Design review of a minibinder against a bacterial DUF4258 domain-containing protein

The binder covered a mixed surface on this DUF4258 domain-containing protein: beta strands bearing hydrophobic and aromatic side chains, a neighbouring helical stretch interrupted by a polar loop, and further loops at the edges. All structures and outcomes described here were predicted by computation, and none came from an assay.

Target sequence: MEIAISVTGVPIRLTYERWYHITENHDDLASCFHEVLEAVEKPDVVVRGNSGSYKAARNYGKKKWMVAVYREISKTDGFVITAYFLPTKPKGEVPWQRH

Starting binder, 86 residues: MKKYTLEEAREIVERMLEEALKNGGSYSGYDVGARFINILKRMPDKEDARKMLREMRELLKKFDPEFRAFAEEILDDYESVLDEEQ

Predicted complex (target, then binder):
């Protein structure tokens, strides 16, 4: 299990069990475990998701945005729900953006 | 990377949703949504991808509203990509 600290200071868990589920759905992510954690910890933008989820998005090249979907359960605990690459930045309300 | 026709995409989606319905506790709406956009990314015909996306939304109506909302959140991300590529 590894932890990334969100932009609001919350520890976000990514378990190896969760990682196996994520990679079953996205073969383009198979070697990107650390990039998912890096997107959570050092995103270019965080976009608000449904029902209290957030999308931490980090650019890794032309038309290559890592999106990590995570939830903060409390101020001291959260977890990565899923991840995927998008060719563009995810849309929605932006509570946080890197300068 | 393997490319999908519309018919191939439909077959993969059907099998995946049958598994999700049987094993409800093993899948979340976010997991299904992420799988869906992986399928859509492999459809080179964008009109087919838009049609498959509409069919995915219809199929999600069989699931409870919270599950559907989570899956559709992820589909919305990819629909935005399709809309911007014209």
């Amino acid at each position: 299990m590894e932890i990334a600290i969100s932009v609001t200071g919350v520890p976000i868990r990514l378990t190896y069990e969760r990682w196996y589920h994520i990679t079953e759905n996205h073969d383009d992510l198979a070697s990107c475990f650390h990039e998912v954690l890096e997107a959570v910890e050092k995103p270019d933008v965080v976009v608000r998701g449904n029902s209290g989820s957030y999308k931490a998005a980090r650019n890794y090249g032309k038309k290559k945005w890592m999106v990590a979907v995570y939830r903060e359960i409390s101020k001291t605990d959260g977890f990565v729900i899923t991840a995927y690459f998008l060719p563009t930045k995810p849309k929605g309300e932006v509570p946080w953006q890197r300068h | 990377m393997k490319k999908y026709t519309l018919e191939e995409a439909r077959e993969i989606v059907e099998r995946m949703l049958e598994e999700a319905l049987k094993n409800g506790g093993s899948y979340s709406g976010y997991d299904v949504g992420a799988r869906f956009i992986n399928i859509l990314k492999r459809m080179p015909d964008k009109e087919d991808a838009r049609k498959m996306l509409r069919e995915m939304r219809e199929l999600l109506k069989k699931f409870d509203p919270e599950f559907r909302a989570f899956a559709e959140e992820i589909l919305d991300d990819y629909e935005s990509v399709l809309d911007e590529e014209q």

Binder helix 2 initially reached from the target's strands to its N25 and H26, while helix 4 ran from target N50 past K55 and Y84 to K91. Each candidate was made from the parent sequence, meaning the best design up to that point, and compared with it. Mutations always refer to the binder.

The first candidate combined Y30->K, I37->S and E84->K. Y30 had rested against target S53, V69 and I81, I37 against target Y84, and E84 had paired with target K91. Computed binding went down sharply, and no reliable bound arrangement emerged. Removing hydrophobic surface and reversing a paired charge were both plausible causes, but could not be separated.

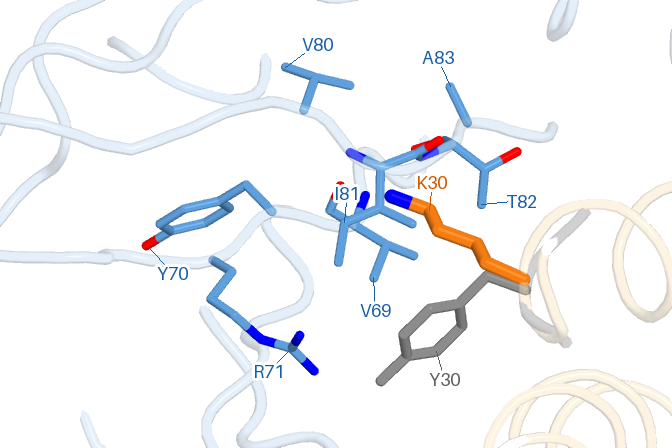
Y30->K laid onto the parent's pose near target V69, I81 and T82, with the old side chain gray, the new one orange and target residues blue. Each close-up shows one of several predicted models, with close polar atoms joined by dashes; a bond that most other predictions lack is treated as absent in the text.

Next came I12->K, in helix 1 with no lasting target contact, and R35->K, in helix 2 against target N25. The candidate scored far above the starting design and became the parent sequence. K35 hydrogen bonded to the backbone of target H21 and E24 and lay against H26, while binder N38 gained a hydrogen bond to target D27. Lysine's compact charged tip probably suited those backbone carbonyls. K12 still made no steady contact, though an indirect contribution remained possible.

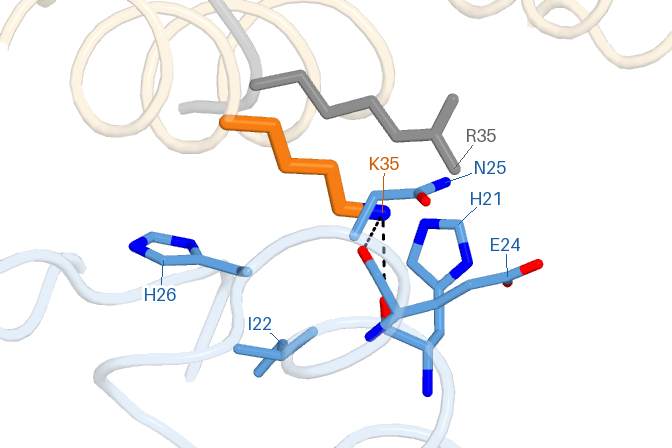
R35->K beside target H21, E24, N25 and H26.

D77->I replaced a helix 4 aspartate that formed a salt bridge with target K55, hydrogen bonded to Y84 and touched L86. This was predicted to diminish binding greatly, and the complex could not be modelled with confidence. Isoleucine could supply neither polar interaction, which suggested that the carboxylate was an anchor.

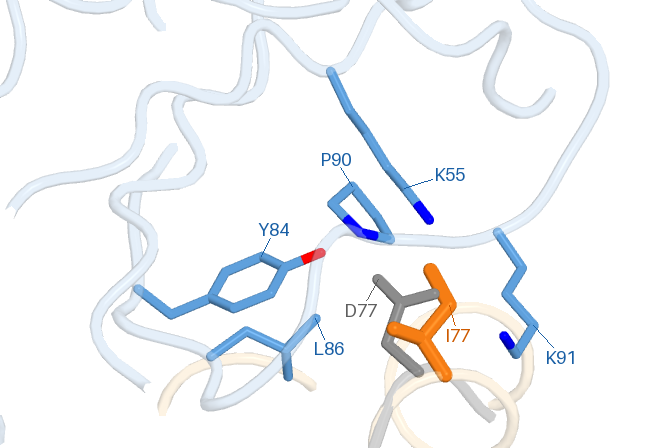
D77->I laid onto the parent's pose near target K55, Y84 and L86.

M16->I, K35->Q and K41->Q were tried together. M16 had touched target N25, K35 had held the backbone around target E24, and K41 had engaged target D28 and the F85 backbone. Computed binding stayed about level, so the parent was retained. I16 still met N25, Q35 kept the E24 backbone bond, and Q41 kept the F85 bond without the salt bridge. Glutamine's long, hydrogen-donating side chain apparently stood in adequately for lysine in this combination.

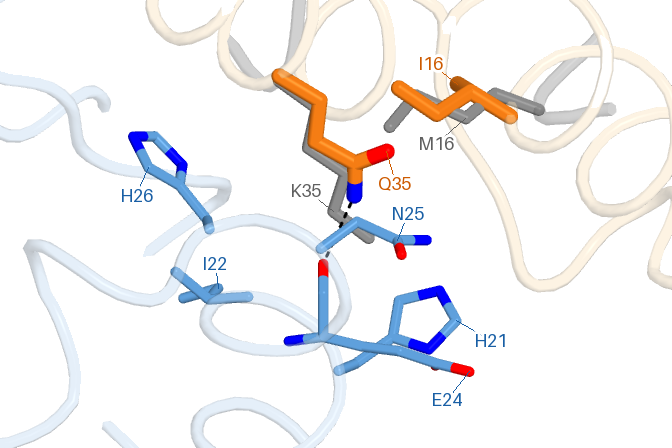
K35->Q and M16->I near target H21, E24 and N25.

K35->N put a shorter amide in place of the lysine bonded to the target's H21 and E24 backbone. It scored below the parent sequence. The asparagine settled against target N25 and hydrogen bonded to H26, and binder N38 lost its bond to target D27. It seemed too short to reach the carbonyls that lysine had used.

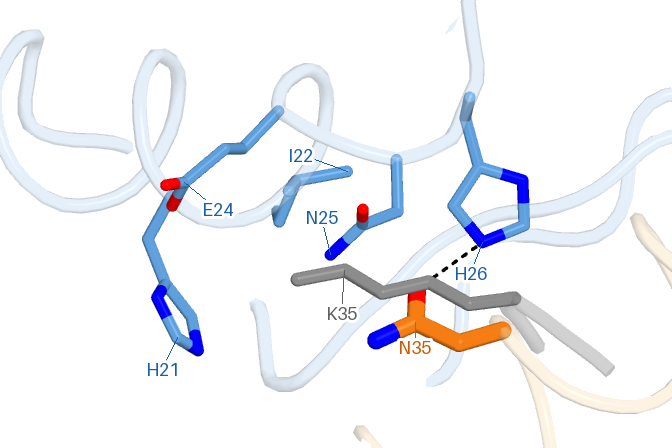
K35->N beside target H21, E24, N25 and H26.

Another candidate carried I37->F, K41->Y and Y78->V. I37 had contacted target Y84, K41 had paired with target D28, and Y78 had only grazed target L86 and P87. Together they were expected to hurt considerably. F37 spread across target H26, Y84 and L86, but Y41 lost the salt bridge, V78 had no regular partner, and binder Y30 came away from target S53 and V69. The added bulk may have shifted helix 2, although no single mutation could be blamed.

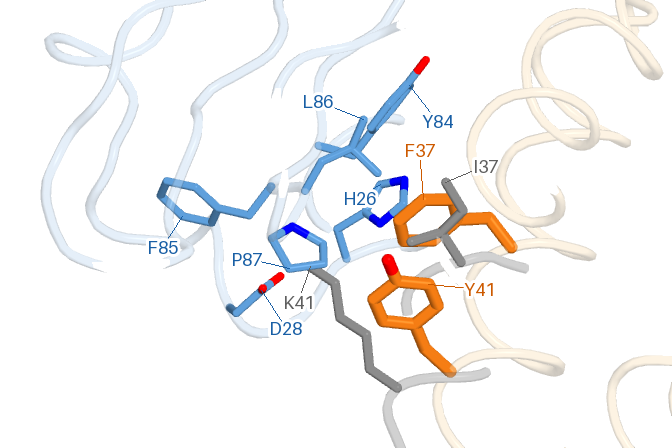
I37->F and K41->Y near target H26, D28, Y84 and L86.

K35->L placed a hydrocarbon where lysine had bonded to the target backbone and leaned on H26. Computed binding went down steeply. Leucine touched target N25 and H26 but made no hydrogen bonds, and binder A34 lost contact with target Y84. Covering this polar site without satisfying its carbonyls was the likely cost.

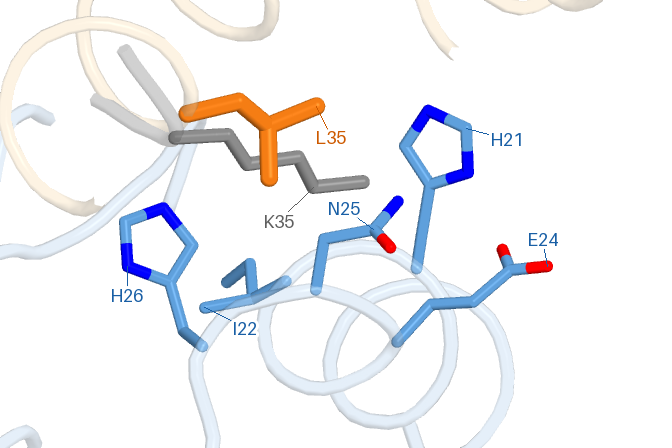
K35->L beside target H21, E24, N25 and H26.

Y30->F, D31->M and F70->D formed the next set. Y30 had hydrogen bonded to target S53 and the N50 backbone, D31 had made polar contacts with target R18, H21 and T82, and F70, in helix 4, had covered target N50 and S51. The set was predicted to boost binding, and all three mutations were carried forward. F30 stayed against target V69 and I81, M31 nestled among H21, I22 and T82, and D70 hydrogen bonded to S51. Binder K35 also reached the target's I22 backbone. A more hydrophobic centre with a polar edge may have matched the surface better, but the individual contributions were unresolved.

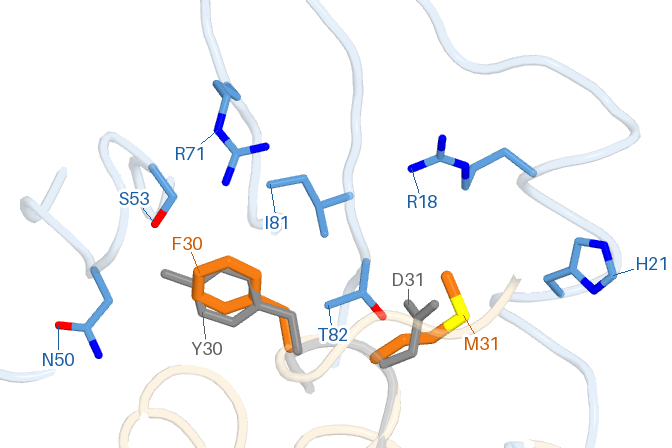
Y30->F and D31->M among target R18, H21, S53, I81 and T82.

E66->T and A69->Q altered a residue that only brushed target S51 and a helix 4 residue whose backbone bonded to target N50. The candidate scored about even with the parent sequence and was not adopted. Both contacts persisted, as might be expected when neither relied much on the side chain.

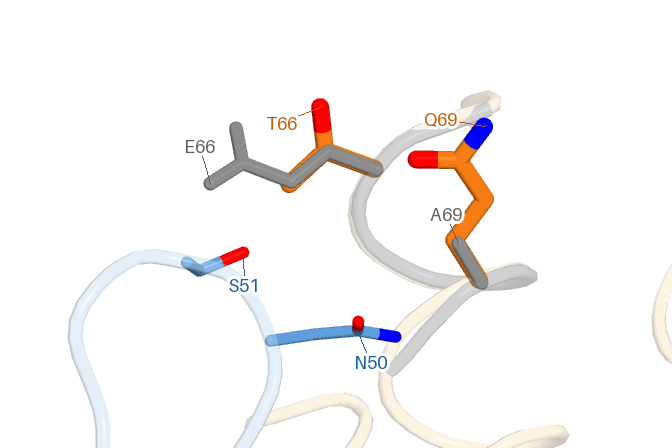
A69->Q and E66->T near target N50 and S51.

A34->T and I74->M changed residues in helices 2 and 4 that both sat against target Y84. The pair was predicted to diminish binding substantially. Both replacements still touched Y84, and T34 added a hydrogen bond to target T82, but binder F30 lost contact with target S51 and S53. The space around Y84 may have been too tight for a branched residue at 34, a longer one at 74, or both.

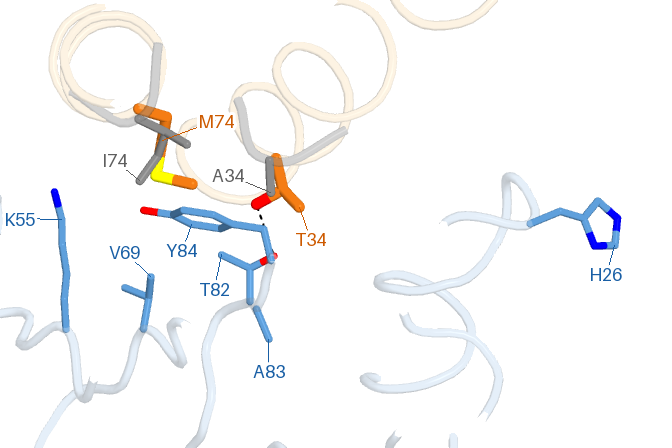
A34->T and I74->M near target T82, A83 and Y84.

K35->D, D70->E and E84->Y then came together. The original residues had engaged the target's H21, I22 and E24 backbone, S51, and K91, respectively. This candidate scored far below its parent. E70 kept the S51 bond and gained a salt bridge with target R71, but D35 bonded to target H26 instead of the carbonyls, and Y84 of the binder found no stable partner. The losses at 35 and 84 probably outweighed the new charge pair.

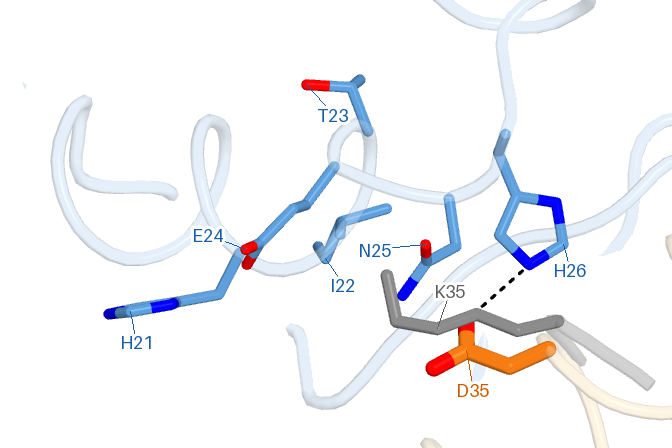
K35->D beside the target stretch from H21 to H26.

D70->Y exchanged the aspartate bonded to target S51 for an aromatic ring. Computed binding was essentially unchanged, and D70 stayed. The tyrosine lay against S51 without the hydrogen bond, suggesting that this position accepted quite different chemistries.

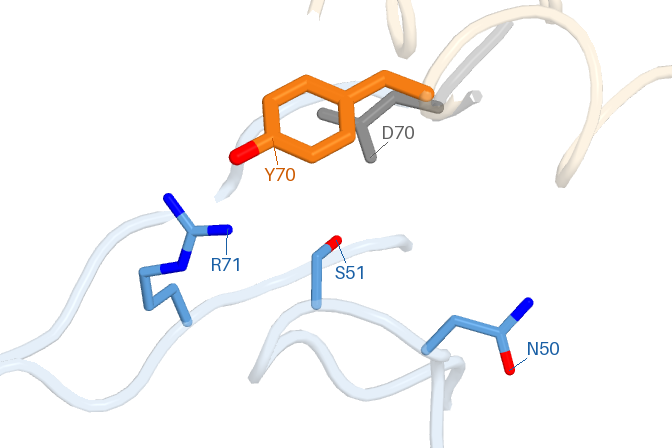
D70->Y near target N50, S51 and R71.

M16->H changed a helix 1 residue that was by then only lightly touching target N25. It was expected to hurt. H16 made fuller contact with N25, but binder M31 lost target T82, and K35 lost target H26 and the I22 backbone. The polar ring may have unsettled neighbouring helix 2.

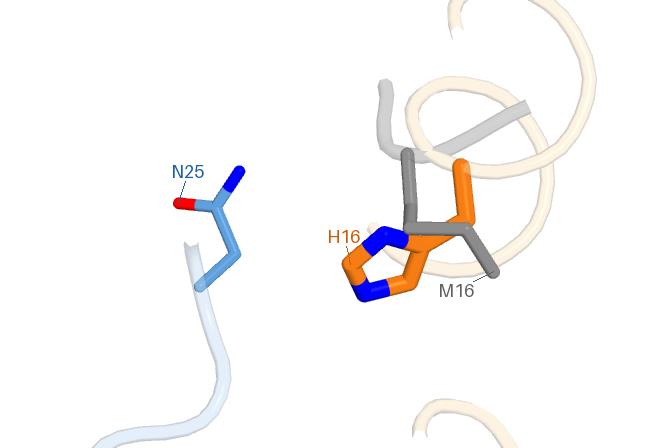
M16->H beside target N25.

I37->K introduced a charge where isoleucine had lain against target Y84. Computed binding went down by a wide margin, leaving no dependable model of the complex. Burying a charged amine at this hydrophobic contact was probably too costly.

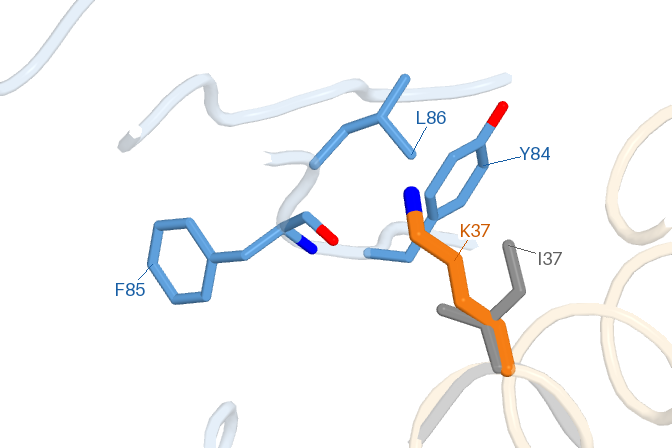
I37->K laid onto the parent's pose near target Y84, F85 and L86.

E19->I removed a helix 1 glutamate that hydrogen bonded to target N25 but sat close to the like-charged target E24. The candidate scored much the same as the parent, which was kept. I19 only skimmed N25, so relief from repulsion may have offset the lost bond.

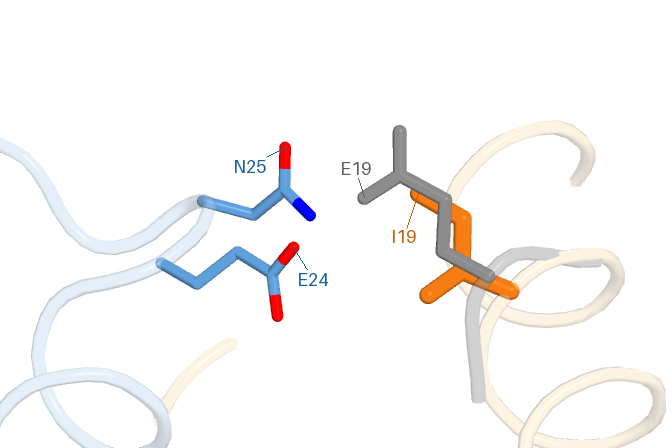
E19->I near target E24 and N25.

D70->E, now on its own, lengthened the acid bonded to target S51. It was expected neither to help nor to hurt, and was not retained. E70 gave up that bond and made only a glancing contact with target R71, further evidence that position 70 was permissive.

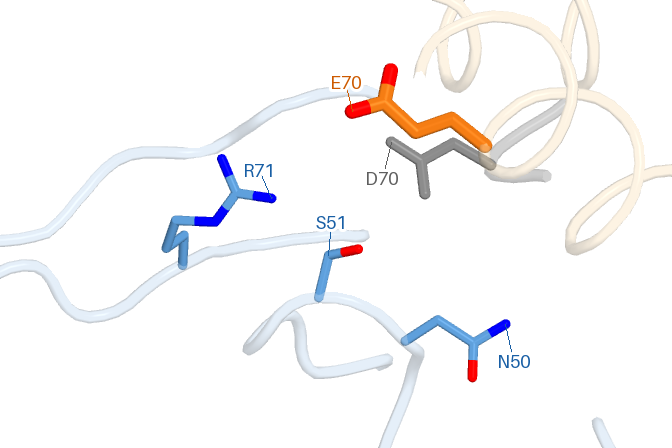
D70->E near target N50, S51 and R71.

Y78->K replaced a helix 4 tyrosine at the fringe of target L86. The mutation was predicted to diminish binding. K78 was just as marginal a contact, so the interface did not explain the result; the ring may instead have supported the binder's own fold.

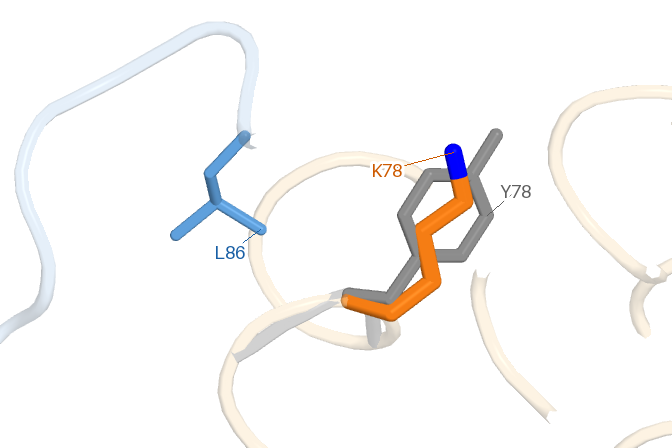
Y78->K beside target L86.

E73->D shortened a helix 4 acid that lay along target G49, N50 and K55 and bonded to the N50 backbone. Computed binding went up, and this candidate became the parent sequence. D73 kept the N50 bond and engaged target K55 through both a salt bridge and its own backbone. Binder D70 gained a bond to target N50, and D77 reached target P90. The shorter side chain probably positioned its charge better and let helix 4 sit closer.

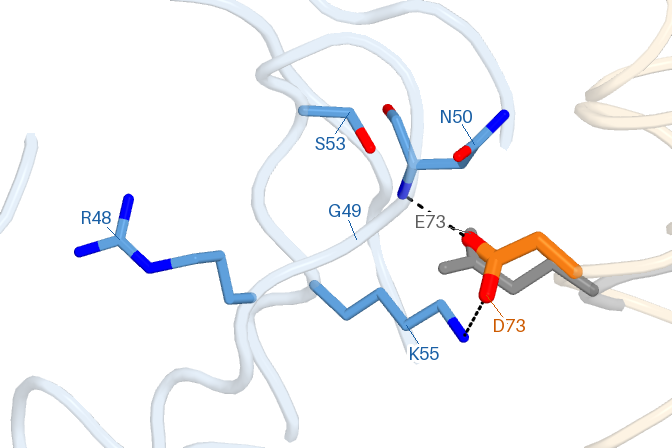
E73->D near target G49, N50 and K55.

K35->D was then tested alone, replacing the lysine bonded to the target's H21, I22 and E24 backbone. It scored below the new parent. D35 touched target N25 and hydrogen bonded to H26, while binder S26 and Y27 lost their contacts with target H21 and E24. A short, negative side chain could not donate to the carbonyls, which likely explained the decline.

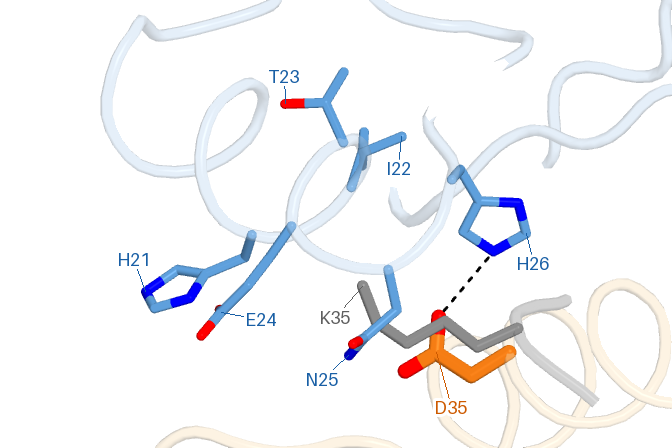
K35->D on this parent, beside the target stretch from H21 to H26.

The best design overall was the E73->D candidate, which also carried I12->K, Y30->F, D31->M, R35->K and F70->D. It scored far above the start, and its interface was predicted with confidence.

Final binder sequence: MKKYTLEEAREKVERMLEEALKNGGSYSGFMVGAKFINILKRMPDKEDARKMLREMRELLKKFDPEFRADAEDILDDYESVLDEEQ

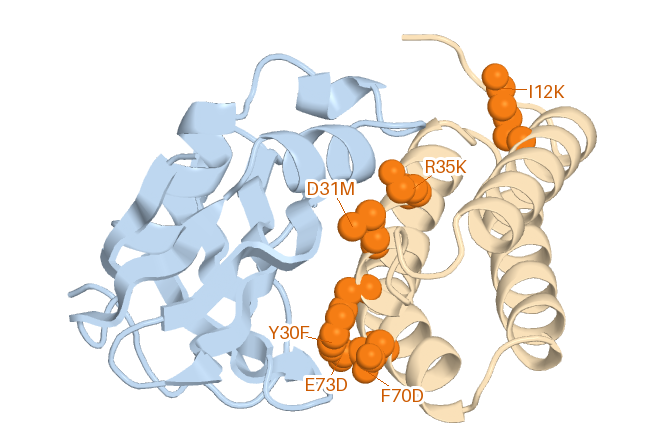
The whole final complex, with the target pale blue, the binder pale orange and side chains that differ from the start as orange spheres.

The predictions favored a snug hydrophobic centre flanked by well-placed charges. Binder F30 covered target V69 and I81, M31 met I22 and T82, and A34, I37 and I74 surrounded target Y84. Position 37 did poorly with a charge, and candidates that enlarged or lengthened residues around Y84 also fared badly, though those mutations came in groups.

On one flank, the target backbone from H21 to E24 favored a long hydrogen bond donor at binder position 35, preferably lysine, with glutamine tolerated in one combination. Short or nonpolar residues there were predicted to weaken binding. On the other flank, target K55 favored aspartates at binder positions 73 and 77, and a hydrophobic replacement at 77 was especially damaging.

Binder positions 19, 66, 69 and 70 accepted the replacements tried. Histidine at 16 and lysine at 78 were disfavored despite their peripheral locations. The outer salt bridges, from binder K41, R42 and E84 to target D28, D27 and K91, were never tested in isolation, so their individual worth remained open. Overall, the predictions favored preserving the fit around target Y84 and the polar anchors on either side over adding contacts that disturbed them.